Shaping a nanobody against a Ramlibacter tautomerase

A loop tyrosine near the end of the target chain offers a binder both an aromatic face and a hydroxyl group. It belongs to a tautomerase family protein from Ramlibacter, and the starting nanobody reaches it with CDR2 and CDR3. All structures here are computer models, and every binding outcome is a prediction drawn from them.

Target: MPYVRIELPPVVSKEAAHRIGDAVHEAMVETIAVPPDDKFQLITQHPAGAIVCTPEYLGVKHTERALFIQIFLAPGRTLQQKRALYAMVARDVARAADVSPSDVLISLVETLRENWSFGDGIAHYTL

Starting nanobody: EVQLVESGGGLVQAGGSLRLSCVASGITIRTEKMAWYRQPPGNERDWVATIFLDSTRYADSVKGRFTVSRDNAKNTLYLQMNSLEPEDTATYYCWDDWDNIWGQGTLVTVSS

This is the structural model for those sequences.
Amino acid sequence: MPYVRIELPPVVSKEAAHRIGDAVHEAMVETIAVPPDDKFQLITQHPAGAIVCTPEYLGVKHTERALFIQIFLAPGRTLQQKRALYAMVARDVARAADVSPSDVLISLVETLRENWSFGDGIAHYTL
Amino acid sequence: EVQLVESGGGLVQAGGSLRLSCVASGITIRTEKMAWYRQPPGNERDWVATIFLDSTRYADSVKGRFTVSRDNAKNTLYLQMNSLEPEDTATYYCWDDWDNIWGQGTLVTVSS
């Protein structure tokens, strides 16, 4: 069950934030076989100065419009699936946010069955 | 290793019914999040239904006609397909979420 955190700079409108969340979810559905109903997102718009990103890393240039996307998921997706996810998220989020794809930073966090509770204090993957 | 094997596909007339089976090994399906997908000829693979514990979810196109269920004693996932339409023609796959394992698929052809 994927869990998504979307950390946005202040220039991103509330309407754009919604489109960004939809773009991330659609990319997960298409590239890593996430069922459409598995939408769990926390979207946060940060004040100026709260997002700090190095101006350049590995040849990629970043601006003050940089945004971060963190996706928590079960293990088992392939490198090919992850590459497709990164490409589609960067493309579609950049369009929705009106930023360069270079300002879309993505990290995946794979975690164990025992590390998920979907409510009621139950470890649902271990029952 | 996890292995999924689908069966039960075939040729059926519109309005007919089929039940697909997916026999799992290497996992206990009782606690798995599992799904059915389908791939129509020449098209992308589409989500059909998901089961996780006692929760089931369906694509709008199959809601009310298809039912996903499981038999924990046989470690088998089922898809009951009723009121079949030609648009349901596809190769049907079962899928295990955690390990991202697909079966080989079973072909369903619905004739008008």

Residues are numbered sequentially along each chain, not by an antibody scheme. Each trial alters the working design, the best nanobody so far, and is compared with it.

Trial 1 makes the replacements K33I and W98F. In CDR1, K33 forms a salt bridge with the target's D38, while W98 in CDR3 nestles among the target's A74, P75, T111, L112, R113, W116 and Y125. Computed binding goes down, and the model cannot place the variant reliably. A smaller ring may underfill the tryptophan's site, though either replacement could be responsible.

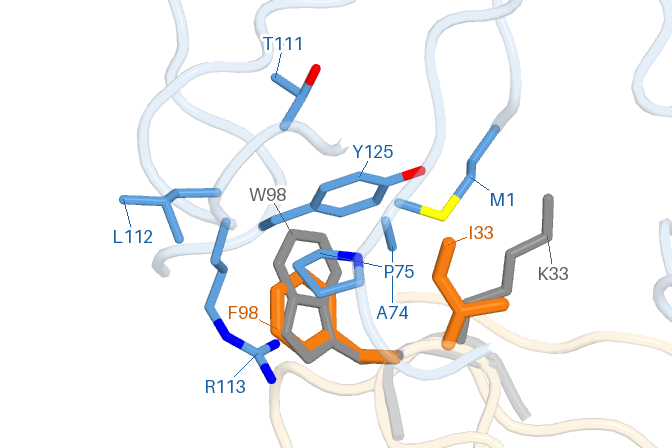
W98F and K33I near target P75, R113 and Y125, with old side chains gray, new ones orange and target residues blue. Throughout, dashed lines are the polar contacts of just the one model drawn; some don't hold up in repeat predictions, and the text doesn't count them.

Trial 2 combines T31V and F52I. T31 in CDR1 touches the target's L127, and F52 in CDR2 rests against the target's F118, H124 and Y125. Predicted binding is reduced, with no dependable pose. Branched isoleucine may suit that aromatic cluster less well than a flat ring, but T31V clouds the comparison.

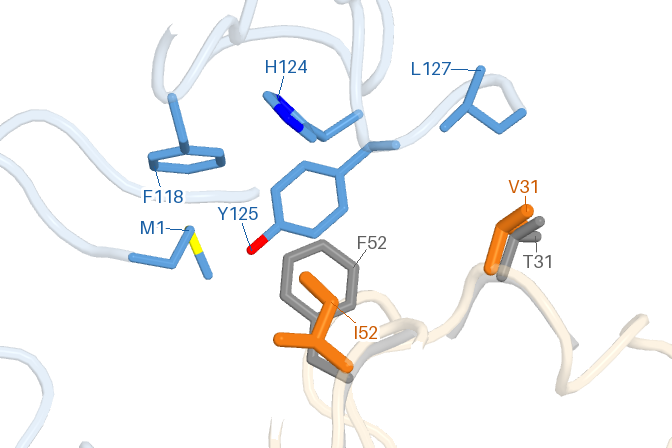
F52I and T31V beside target F118, H124, Y125 and L127.

Trial 3 brings L53H and R57H into CDR2, where L53 contacts the target's H124 and L127 and R57 forms a salt bridge with the target's D37. Computed binding goes up. H53 lies against H124 and hydrogen-bonds to its backbone, H57 hydrogen-bonds to D37, and the binder's D99 gains a salt bridge with target R113. Histidine's ability to pack and hydrogen-bond at once may explain the gain. Both replacements enter the working design.

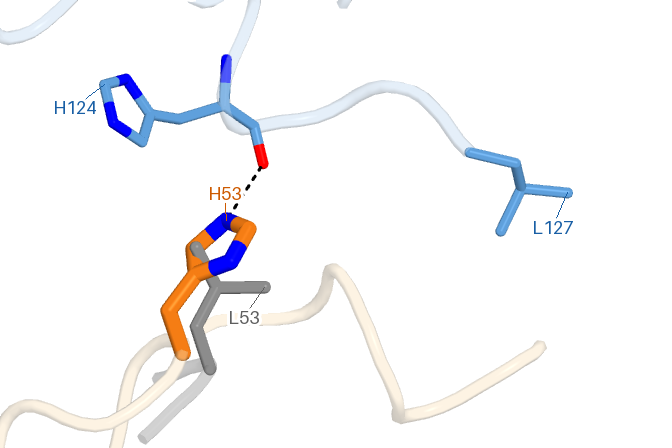
L53H beside target H124 and L127.

Trial 4 tests F52D alone, at the ring facing target F118, H124 and Y125. By the model, the variant is far less likely to bind, and its placement is uncertain. A short, charged side chain probably gives up the aromatic packing and is costly to shield from water.

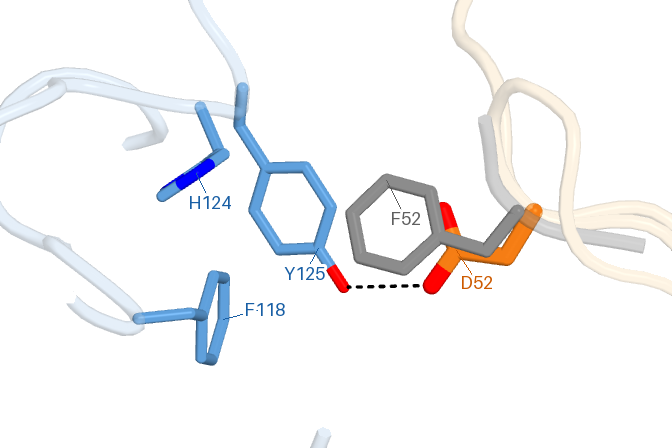
F52D facing target F118, H124 and Y125.

Trial 5 makes T31G, E32H and H53G. T31 now touches target T126 and L127, its neighbor E32 forms a salt bridge with target R113, and H53 meets target H124. Predicted binding is greatly reduced, and no convincing complex emerges. Lost side chains, lost charge and looser loops could all contribute.

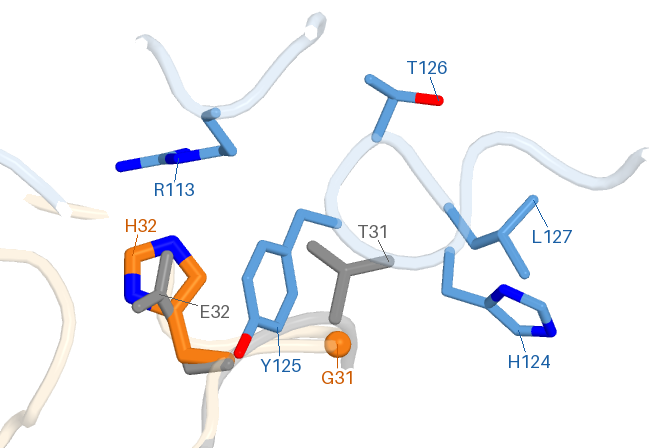
T31G and E32H near target R113, T126 and L127.

Trial 6 pairs K33N with D99T in CDR3, replacing the salt-bridge partners of target D38 and R113, respectively. Computed binding falls steeply, leaving no trustworthy pose. Neither neutral side chain can form an ion pair, but the trial does not show which change matters.

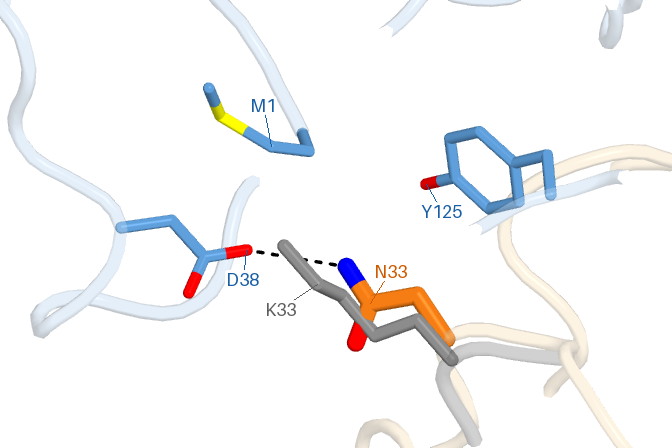
K33N near target M1, D38 and Y125.

Trial 7 introduces E32Y, K33N and F52Y, altering the binder's partners for target R113, D38 and the aromatic cluster. The model finds binding far less likely and settles on no clear arrangement. With two charges removed as well, the extra hydroxyl at position 52 cannot be judged.

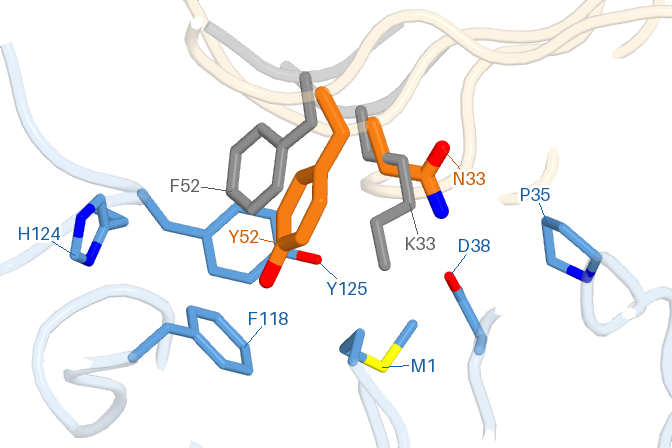
F52Y and K33N, laid onto the earlier design's pose, near target D38, F118 and Y125.

Trial 8 makes only K33E, reversing the charge of the lysine paired with target D38. Predicted binding is greatly improved. E33 now sits near the like-charged D38, the binder's T50 gains contact with target P35, and the binder's D97 loses a hydrogen bond to target Y125. These contacts do not explain the gain, although the lysine's salt bridge is evidently dispensable. The working design takes on E33.

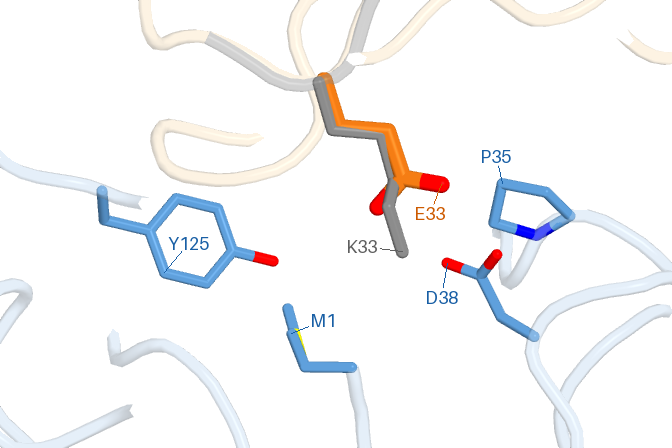
K33E among target M1, P35, D38 and Y125.

Trial 9 tests N100H. This CDR3 asparagine hydrogen-bonds to the backbone of target G76 and to Q81 in a target helix. Computed binding goes down sharply. The histidine bonds instead to the target's P75 backbone and R77, while the binder's D97 loses both its salt bridge and its backbone hydrogen bond to R77. The bulkier ring seems to disturb a network that asparagine fits.

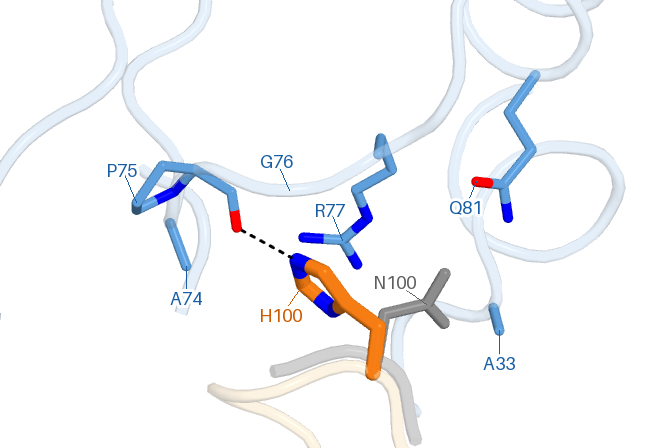
N100H near target P75, G76, R77 and Q81.

Trial 10 combines T31L, E33L and N100D. T31 lies along target Y125, T126 and L127, E33 is near target D38, and N100 bonds to target G76 and Q81. The variant is much less likely to bind, by the model, and has no reliable pose. Aspartate cannot donate hydrogen bonds as asparagine does, which is one possible cause alongside the two leucines.

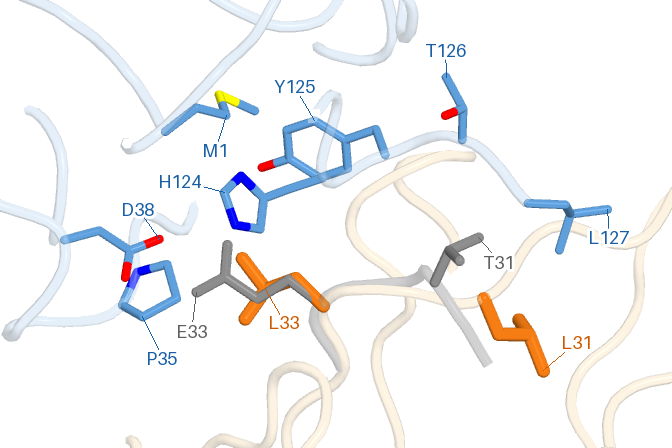
E33L and T31L, laid onto the earlier design's pose, near target D38, Y125 and L127.

Trial 11 makes E32A, F52P and D99S. The binder's two acidic residues both pair with target R113, and F52 meets the aromatic cluster. Predicted binding is severely reduced, with the complex left undefined. R113 loses both partners, and proline may distort CDR2 besides removing the aromatic ring.

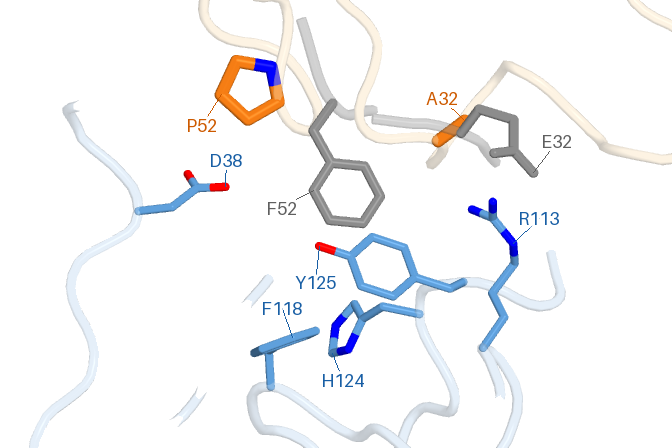
F52P and E32A near target R113, F118, H124 and Y125.

Trial 12 joins D99F to N100H, changing the residues that bond to target R113 and to target G76 and Q81. Computed binding drops a long way. F99 scarcely reaches R113, H100 again bonds to the target's P75 backbone, and the binder's D97 again loses its backbone hydrogen bond to target R77. Since N100H alone has a large effect, the phenylalanine need not be the cause.

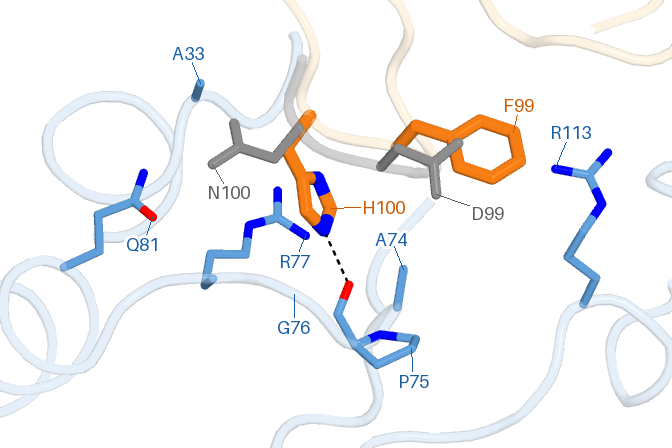
N100H and D99F near target P75, G76, R77 and R113.

Trial 13 tries F52K and D97S. F52 faces the aromatic cluster, while D97 in CDR3 holds target R77 through a salt bridge and a backbone hydrogen bond. Binding becomes far less likely in the model, which yields no credible pose. A charge among the rings and the loss of an ion pair are both plausible causes.

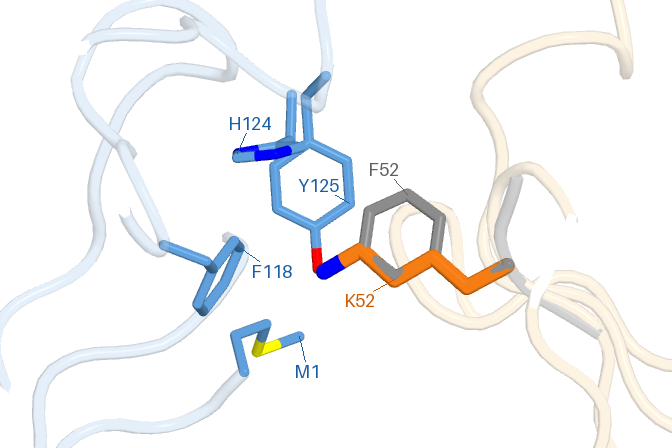
F52K, laid onto the earlier design's pose, facing target F118, H124 and Y125.

Trial 14 makes T31P and H57V. T31 borders the target's last three residues, and H57 touches and hydrogen-bonds to target D37. Predicted binding is much reduced, and the nanobody's position is uncertain. Proline may bend CDR1, and valine has no polar group for D37, but their effects cannot be separated.

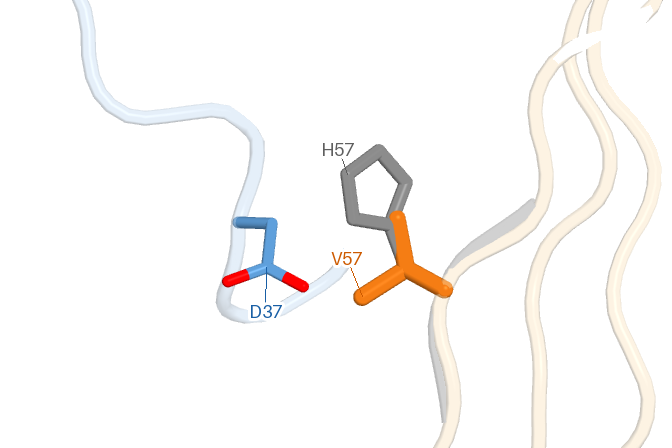
H57V, laid onto the earlier design's pose, beside target D37.

Trial 15 returns to leucine with H53L, where the histidine touches target H124 and bonds to its backbone. Computed binding goes down. L53 contacts target H124 and L127 without that bond, and the binder's T28 and T31 lose contact with target L127 and T126, respectively. This single change supports histidine here, probably for its hydrogen bond.

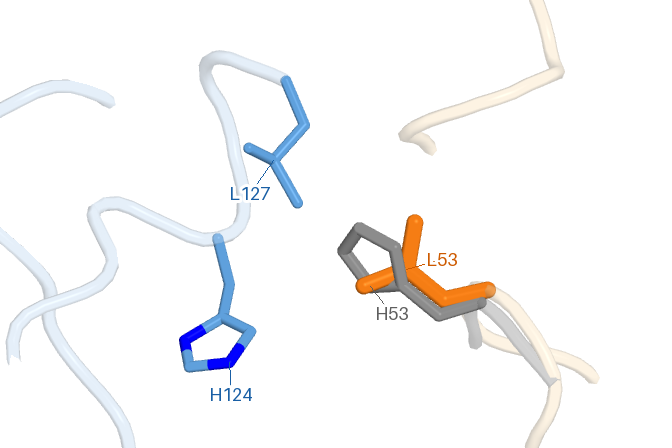
H53L beside target H124 and L127.

Trial 16 combines T31N, W95Y and D99M. T31 lies along target Y125 to L127, W95 in CDR3 rests on target A33 and P35, and D99 pairs with target R113. By the model, this variant is more likely to bind. N31 keeps the threonine's contacts and adds a hydrogen bond to the L127 backbone, Y95 stays on A33 and hydrogen-bonds to target R77, and M99 only grazes R113. The new bonds may outweigh the lost salt bridge, though no one replacement can be credited. All three join the working design.

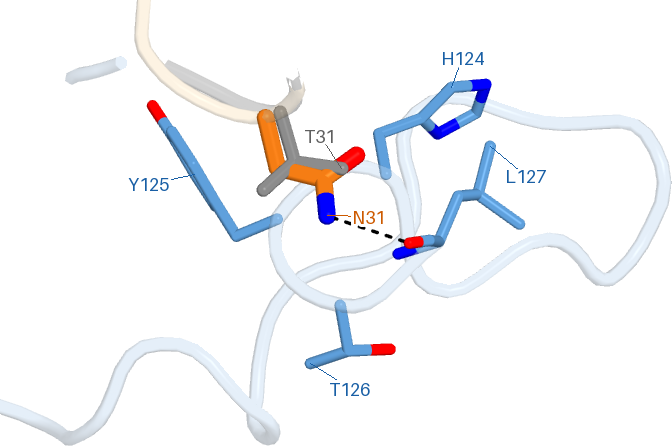
T31N alongside target H124, Y125, T126 and L127.

Trial 17 makes Y95K, W98D and N100D in CDR3. Y95 bonds to target R77, W98 fills its site between target P75, W116 and Y125, and N100 bonds to target G76 and Q81. Predicted binding is heavily reduced, and no dependable complex forms in the model. Three new charges probably disrupt both the packing and the hydrogen bonds.

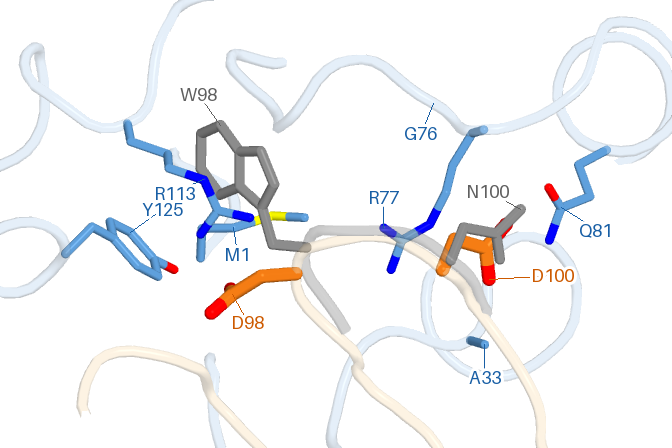
W98D and N100D, laid onto the earlier design's pose, near target G76, Q81, R113 and Y125.

The best design overall comes from trial 16 and carries T31N, K33E, L53H, R57H, W95Y and D99M. Its predicted binding is greatly improved over the start, and its interface is modeled with confidence. In it, E33 hydrogen-bonds to the backbone of target M1, while H57 touches target D37 without its earlier hydrogen bond.

Final nanobody: EVQLVESGGGLVQAGGSLRLSCVASGITIRNEEMAWYRQPPGNERDWVATIFHDSTHYADSVKGRFTVSRDNAKNTLYLQMNSLEPEDTATYYCYDDWMNIWGQGTLVTVSS

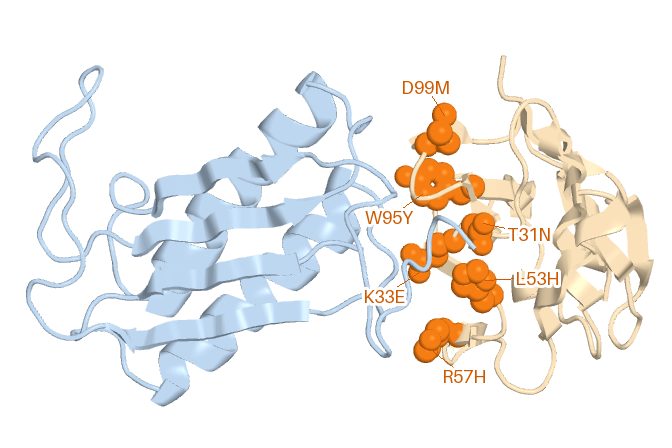
The whole final complex, with the target pale blue, the binder pale orange and side chains that differ from the start as orange spheres.

The predictions favor a binder with aromatic residues on either side of target Y125: phenylalanine at 52, also against F118 and H124, and tryptophan at 98, also against P75 and W116. Around them, the preferred binder residues are histidine at 53 for the target's H124 backbone, asparagine at 100 for the target's G76 and Q81, and glutamate rather than lysine at 33, despite the nearby target D38.

The best design also meets the target's R113 and R77 with E32 and D97, and adds hydrogen bonds through N31 and Y95. Like W98 and H57, these positions were changed only in combination, so their separate worth is less certain. The salt bridges from starting K33 and R57, and the one D99 later forms, can be given up. The clearest things to avoid, by the model, are aspartate at 52, histidine at 100 and a return to lysine at 33 or leucine at 53.